Side-chain changes in a minibinder against a Trichoderma fascin domain-containing protein

The starting design was an 86-residue helical minibinder, set with its first two helices against a loop-rich face of a fascin domain-containing protein from Trichoderma. All structures were computed, and every shift in binding was a prediction, not a measurement.

Target sequence, possibly one domain of the protein: MSKIRYPEDTSSSPSMDTPSETTIQDTWDGRNYSVPWPGGVYRIFEKGTDNVIALKSRSLCLRDVAESHNGYDLWLCVEAHGYFGFFNPKSGTYLGHNGKRDEIYASAVKFKAWECFTPRSHPDGGYQLLTPYYESTLKVVSVADDGRSLVRRPHGTTLWEFEKVSNH

Starting binder: MSREEELAEIREDLEELVSLYNLVYGPEGMERDVAEGVVRLFGPEAAEDPDLLRAFEEVLAEHGGLSPEQRRRALAYLREAAREAQ

Predicted starting complex, target first:
């Protein structure tokens, strides 16, 4: 017997008394997308694609998830100073930038100001991934014109989804 | 690229660095970290470039709000970080 629970409520909540953590309408690709939170390990997808943020030959890029089998597409969410950081356990480095040009990469071994991000929920689903910029403004992590590298821009339409990989 | 254009880019990079570190840490918490950031951005040679050091101190005052004593400490930390990076 299938229990059809039409959505009136909780898109996601701790499973204390609630039978469902998410609404059903957004799982057609079969992935467990969730709110990124410190302690979770995620694959970070460009929304609407099979491309994940990954390291290949120590270079940060988008890769088809089917081709990133070596675990260099896993990002542990951490928190400091009111910001989130994303640590790659395989490389031992943090997602970030270096203050030059707008390129995003993952070469920092410490979580400092250049490795700070804030995911911001978007009405179309997914998140903008924001990084602080001077004069108290924010830049949006976006896909570069080559379709593979990441850059920070003053505005952009790129959205990200966080697939939770492990609770164990 | 001319030296004038190079110094303008250096200053812009320093303004972004100092402003970001001030935002994240506040002016009272950033002297060591921002100085380490300078070495991370420009390499240990930053400690040997008097134009860069002058720009750094000016930007710390203008965008970081650091007192003269704080700026002296930041410069000392920069030299320390540069030695450690070599």
């Amino acid at each position: 017997m299938s229990k059809i629970r039409y959505p009136e409520d909780t898109s996601s909540s701790p499973s204390m008394d609630t039978p469902s953590e998410t609404t059903i309408q957004d799982t057609w690709d079969g992935r467990n997308y969730s709110v990124p939170w410190p302690g979770g390990v995620y694959r970070i997808f460009e929304k609407g694609t099979d491309n994940v943020i990954a390291l290949k030959s120590r270079s940060l890029c988008l890769r088809d998830v089917a081709e990133s089998h070596n675990g260099y597409d896993l990002w542990l969410c951490v928190e400091a100073h009111g910001y989130f950081g994303f640590f790659n356990p395989k490389s031992g480095t943090y997602l970030g930038h270096n203050g030059k040009r707008d390129e995003i990469y993952a070469s920092a071994v410490k979580f400092k100001a250049w490795e700070c991000f804030t995911p911001r929920s978007h009405p179309d689903g997914g998140y903008q991934l924001l990084t602080p910029y001077y004069e108290s403004t924010l830049k949006v992590v976006s896909v570069a014109d080559d379709g593979r590298s990441l850059v920070r821009r003053p505005h952009g339409t790129t959205l990200w989804e966080f697939e939770k990989v492990s609770n164990h | 690229m001319s030296r004038e254009e190079e110094l303008a880019e250096i200053r812009e990079d320093l303004e972004e660095l100092v402003s970001l570190y001030n935002l994240v840490y506040g002016p009272e918490g950033m002297e060591r970290d921002v100085a380490e950031g300078v070495v991370r951005l420009f390499g240990p040679e930053a400690a040997e470039d008097p134009d860069l050091l002058r720009a750094f101190e000016e930007v710390l005052a203008e965008h970081g709000g650091l007192s003269p004593e704080q700026r002296r400490r930041a410069l000392a930390y920069l030299r320390e970080a540069a030695r450690e990076a070599q």

On binder helix 1, E16 and S19 lay by the target's Y133/Y134 pair, while L17, L20, Y21, V24 and Y25 covered target H81, A113, W114 and P132. On helix 2, D33 and R40 formed salt bridges with target K112 and E115, and L41 rested on target K100 and W114. Every change was made in the binder, starting from the best design so far, called the parent sequence.

1. L41Y replaced the helix 2 leucine that lay against target K100 and W114. Scoring placed the variant about level with the parent sequence in predicted binding. The tyrosine kept both partners and reached target G99, suggesting room for a ring but little reward for one. The change was not kept.

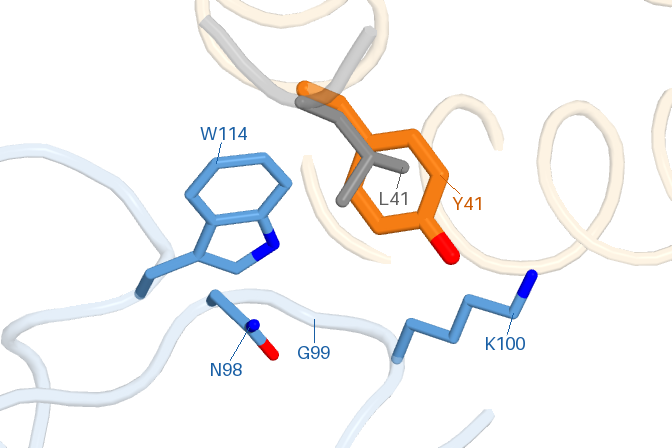
L41Y beside target G99, K100 and W114, with the old side chain gray, the new one orange and target residues blue. These views use one predicted model apiece and draw its polar contacts as dashes; the text goes by what most predictions agree on, which may be fewer bonds.

2. Y21P put proline in helix 1, where the tyrosine had touched target A113 and W114. With this change, the binder was expected to bind much as before. Proline met the same two residues. Binder R40 lost its salt bridge to target E115 and its hydrogen bond to the H97 backbone, while new packing appeared elsewhere. Proline usually strains a helix, but here gains and losses may have offset each other. The parent sequence stayed.

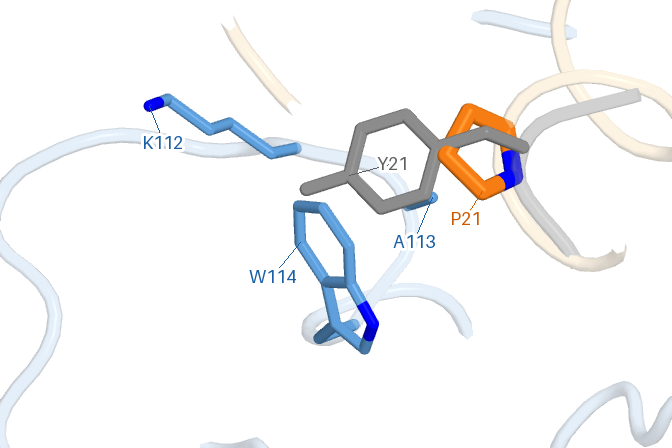
Y21P with target K112, A113 and W114.

3. E28N altered a loop residue with no lasting target contact, and L41M altered the leucine on target K100 and W114. The binder with both roughly matched the parent sequence in predicted affinity. N28 stayed clear of the target, and M41 added target G99 to the old contacts. A flexible hydrophobic chain seemed an adequate substitute in this setting, but neither change was carried forward.

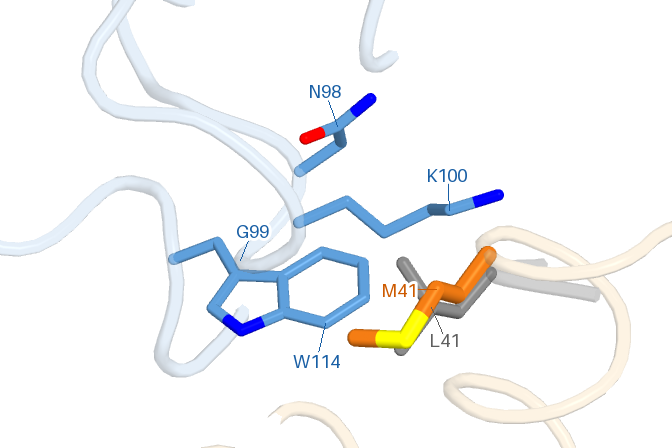
L41M with target G99, K100 and W114.

4. L20Y and V24G changed two helix 1 residues that both touched target A113, with L20 also on P132 and V24 on H81. Once the binder acquired them, the complex was predicted to be less stable. No reliable pose emerged. Glycine removes packing surface and loosens helices, and the tyrosine hydroxyl may have been hard to accommodate, but the effects could not be separated. Both were dropped.

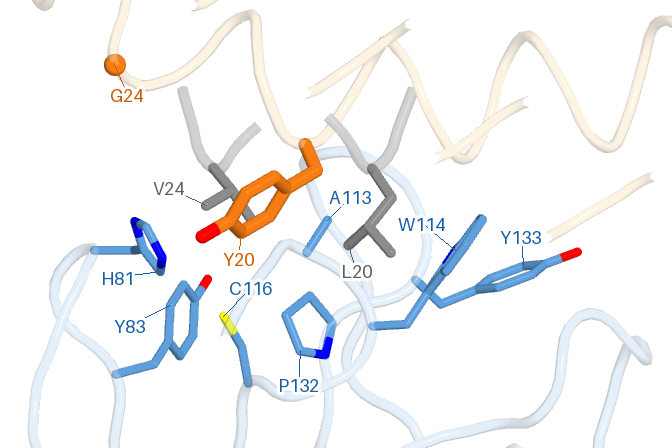
L20Y and V24G with target H81, Y83, A113 and P132.

5. L17I and L20A altered the helix 1 leucines lying on target W114 and on target A113 and P132, respectively. As modelled, this variant might well bind less tightly than the parent sequence, and its placement was uncertain. Alanine probably left too little side chain to cover the nonpolar patch, though the isoleucine was not tested separately. The pair was discarded.

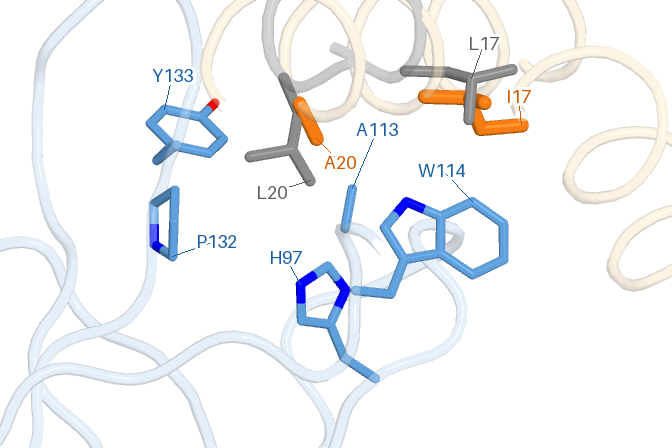
L20A and L17I with target A113, W114 and P132.

6. L17I was next paired with L41Q, changing two leucines that shared target W114, the second also touching K100. Predicted binding came out about level with that of the parent sequence. I17 still lay on the tryptophan, while the polar Q41 touched only the lysine. The apparent tolerance for isoleucine pointed to L20A as the likelier cause of the preceding loss. Neither change was adopted.

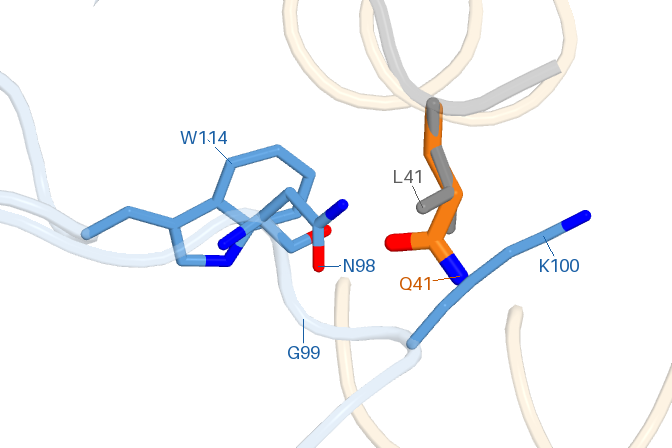
L41Q with target G99, K100 and W114.

7. S19P replaced the helix 1 serine beside target Y134, and D33R reversed the charge of the helix 2 aspartate paired with target K112. With these, the binder was expected to bind less avidly. It could not be positioned with confidence. An arginine facing a lysine would plausibly turn attraction into repulsion, and the proline may also have distorted the helix. The parent sequence was retained.

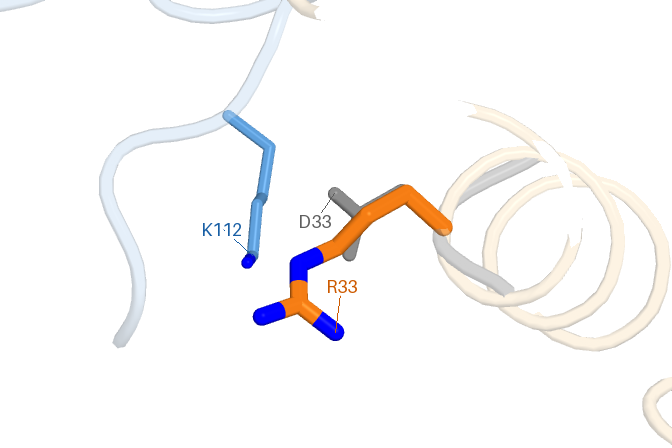
D33R near target K112, with the variant laid onto the earlier design's pose.

8. L41H set an imidazole in place of the leucine contacting target K100 and W114. This binder underperformed the parent sequence in the prediction and had no dependable pose. Since tyrosine and glutamine had both been tolerated, neither a ring nor polarity alone explained the result. The leucine stayed.

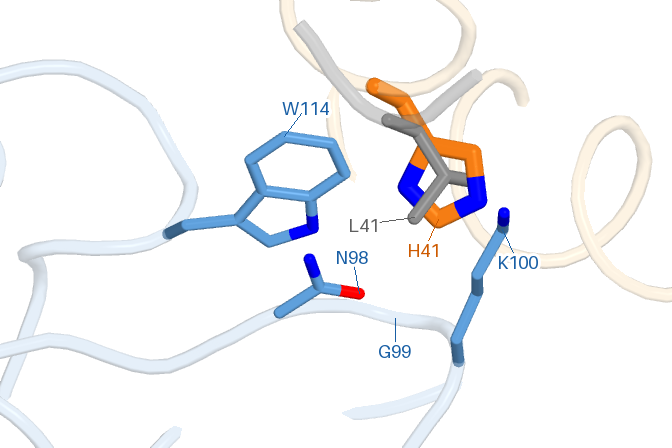
L41H with target G99, K100 and W114.

9. H63R changed a helix 4 histidine that had no persistent contact with the target. With the arginine in place, the complex was computed to be more stable. R63 formed a salt bridge with target E135, so its greater length and positive charge probably recruited an acidic group at the edge of the site. This variant became the parent sequence.

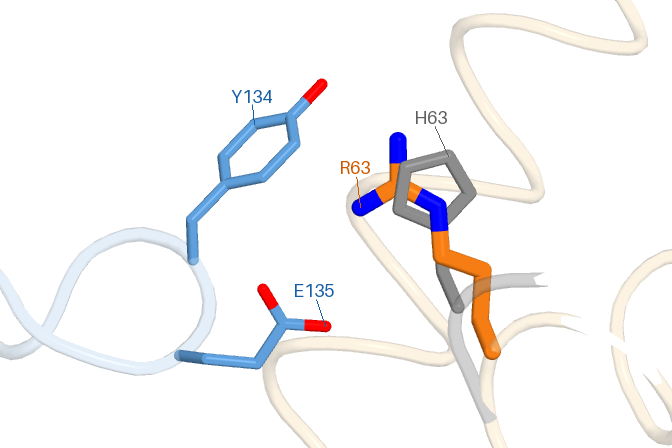
H63R with target Y134 and E135.

10. E16D shortened the helix 1 glutamate that lay on target Y133 and Y134 and, in this parent sequence, paired with target R152. Next to it, L17Y enlarged the leucine on target W114. The variant was predicted to bind far less tightly. No trustworthy pose was available to explain the loss or assign it to either change, and the pair was rejected.

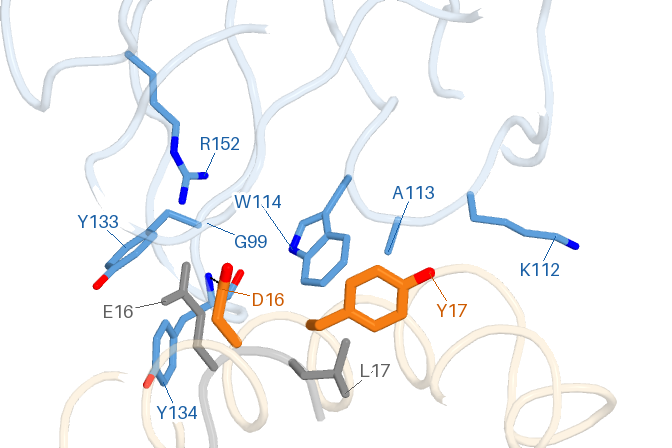
E16D and L17Y with target W114, Y133, Y134 and R152.

11. L17Y and L20F put aromatic rings in place of two helix 1 leucines, the first touching target W114 and the second A113, W114 and P132. Scoring put this variant above the parent sequence in predicted binding. Y17 covered target A113 and W114, while F20 left W114 and spanned Y83, A113, C116 and P132. Binder D33 and E36 gained salt bridges to target K110, although R40 and Y25 lost hydrogen bonds to the target backbone. The rings probably filled the nonpolar surface more fully. Both were kept, with the credit undivided.

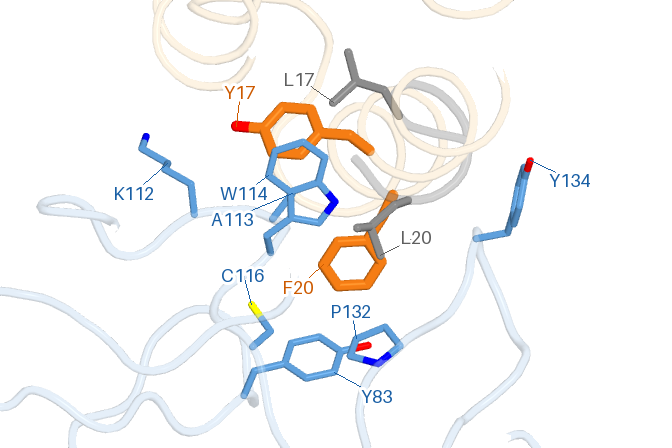
L20F and L17Y with target Y83, A113, W114, C116 and P132.

12. E9N changed a helix 1 residue without regular target contact, and E16D again shortened the acid engaging target Y133, Y134 and R152. With both, the binder was expected to bind more avidly. N9 remained uninvolved. D16 kept all three partners and added a hydrogen bond to the target Y134 backbone, while binder E12 and E15 gained hydrogen bonds to target Y133 and Y134. The shorter acid may have let the helix settle against the tyrosines. Both changes were carried forward. E16D and L17Y, so costly together in variant 10, now coexisted, perhaps because F20 had altered the fit.

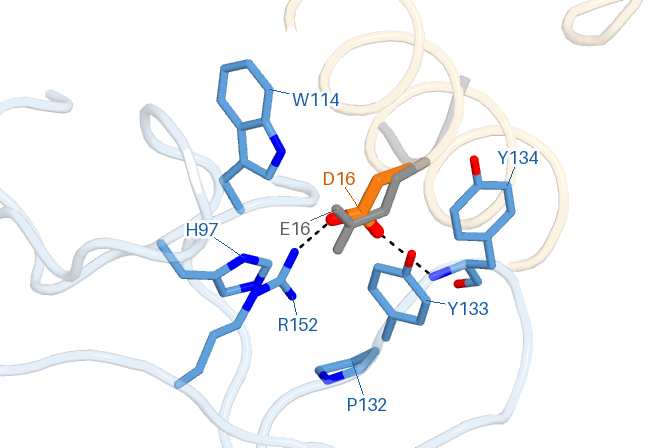
E16D with target Y133, Y134 and R152.

13. D13Q replaced a helix 1 aspartate that only grazed the target's N98–R101 loop and W114, and R32A trimmed a helix 2 arginine that brushed target K110. The resulting binder was predicted to outbind the parent sequence. Q13 hydrogen-bonded to the backbone of target N98 and G99, and A32 made no lasting contact. Glutamine's extra reach and donor amide probably suited the loop, though removing a positive charge near target K110 could also have helped. Both entered the parent sequence.

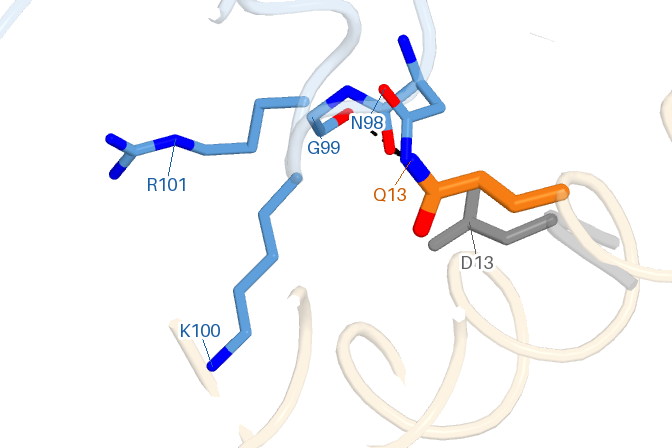
D13Q with target N98, G99, K100 and R101.

14. L41M was tried by itself, at a leucine that now lay against target N98, G99 and Y105. With the methionine, the modelled complex was less stable. M41 contacted target G99, K100 and W114, and binder M1 lost its contact with target R101. A change that had seemed neutral in variant 3 may now have displaced a better-seated leucine. It was not kept.

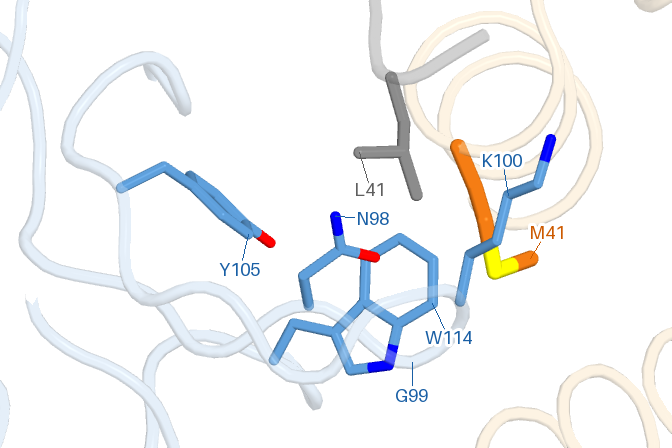
L41M with target N98, G99, K100, Y105 and W114.

15. S2T, Y25L and L41M were combined. S2 sat in a loop with no steady partner, Y25 on helix 1 covered target H81, K112 and A113, and L41 touched target N98, G99 and Y105. The variant was expected to bind much less tightly than the parent sequence, and no convincing pose was found. The drop exceeded that of L41M alone, making loss of the tyrosine's broad ring a plausible contributor. All three were set aside.

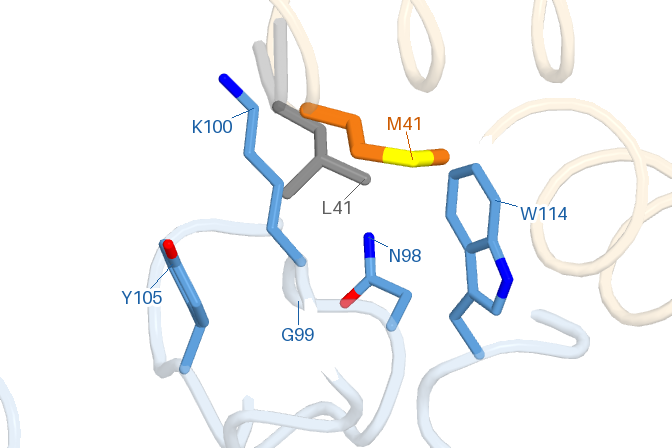
L41M near target N98, G99, K100 and Y105, with the variant laid onto the earlier design's pose.

16. Y25L and L41M were then made without S2T, removing the tyrosine on target H81, K112 and A113 and the leucine on target N98, G99 and Y105. Predicted binding fell far below that of the parent sequence, again without a reliable placement. Comparison with variant 14 tied the additional loss to Y25L, probably because leucine could not cover the same surface. The parent sequence was unchanged.

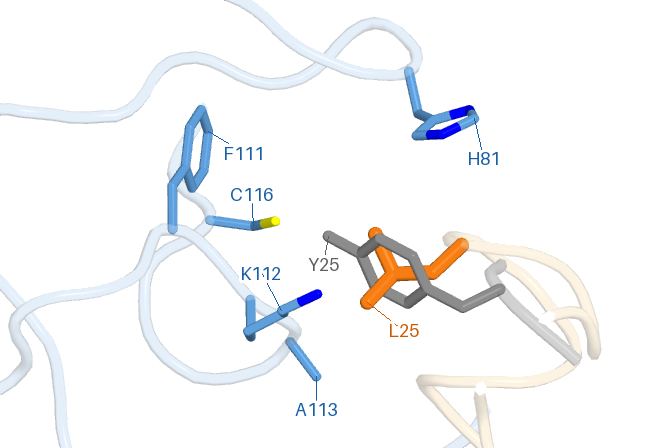
Y25L with target H81, K112 and A113.

17. S2T and L41M were joined by F42I. S2 had no regular partner, L41 lay on target N98, G99 and Y105, and its helix 2 neighbour F42 touched target K100. With these changes, the binder was predicted to bind more avidly. Neither T2 nor I42 held a target contact, and M41 met target G99, K100 and W114. Binder I10 now reached target K100, and Q13 gained hydrogen bonds to target D102 and R152. Removing the phenyl ring may have let that loop sit closer to helix 1, although F42I was not isolated. All three were adopted.

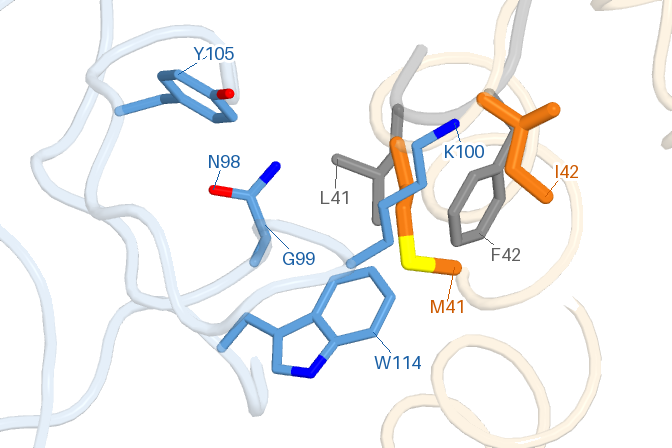
L41M and F42I with target G99, K100, Y105 and W114.

18. Q13D and Y25L altered two helix 1 residues. The glutamine had touched target G99 and K100 and hydrogen-bonded to D102, R152 and the G99 backbone, while the tyrosine covered target H81, K112 and A113. This binder greatly underperformed the parent sequence in predicted affinity. D13 touched target G99 and bonded to the K100 backbone, but no longer reached D102 or R152. L25 lost target A113, and binder E6 and I10 both let go of target K100. Shorter side chains probably weakened both ends of the interface, and neither was kept.

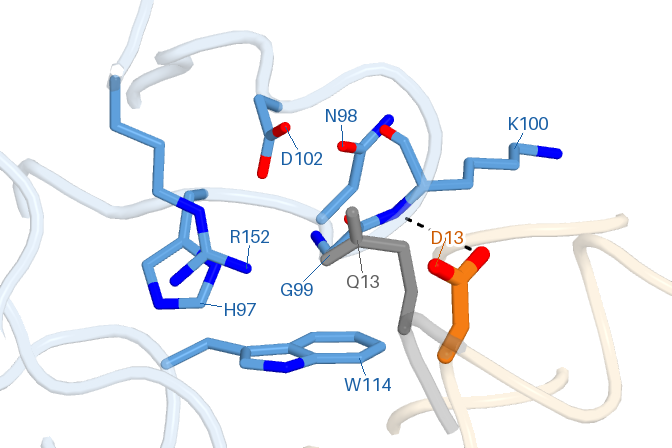
Q13D with target G99, K100, D102 and R152.

The best design was variant 17, carrying S2T, E9N, D13Q, E16D, L17Y, L20F, R32A, L41M, F42I and H63R. It was predicted to bind far better than the start, with a confidently modelled interface.

Final binder: MTREEELANIREQLEDYVSFYNLVYGPEGMEADVAEGVVRMIGPEAAEDPDLLRAFEEVLAERGGLSPEQRRRALAYLREAAREAQ

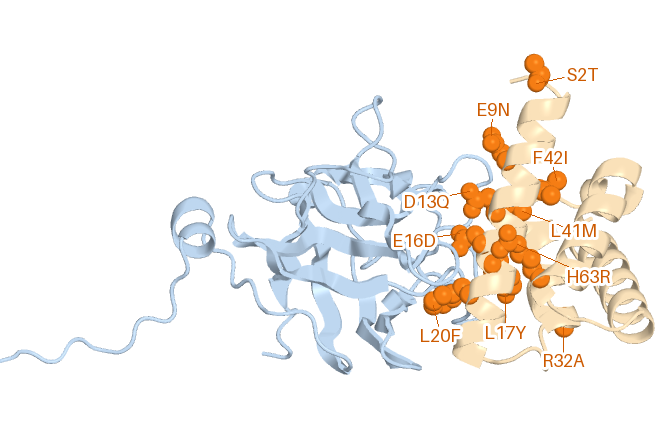
The whole final complex, with the target pale blue, the binder pale orange and side chains that differ from the start as orange spheres.

Against this target, the predictions favored an interface carried mainly by binder helix 1. Aromatic side chains at binder positions 17, 20 and 25 suited the surface formed by target H81, Y83, A113, W114, C116 and P132. Beside them, the preferred polar residues were a glutamine at 13, bridging target G99, D102 and R152, and a short acid at 16, engaging target Y134 and R152.

Around this core, the favored design had acids at binder 33 and 36 facing the target's K110/K112 pair, and an arginine at 40 facing target E115. Arginine also helped at binder 63, although it finally lay on target Y134 without its earlier salt bridge. Position 41 was best left hydrophobic, with methionine favored only alongside S2T and F42I.

The predictions argued against leucine at binder 25 and histidine at 41. Less certainly, because the changes came in pairs, they disfavored shrinking 20 or 24, tyrosine at 20, proline at 19, a positive charge at 33 and a return to aspartate at 13. They also favored judging changes in combination, since the same residues at 16, 17 and 41 fared differently as their neighbours changed.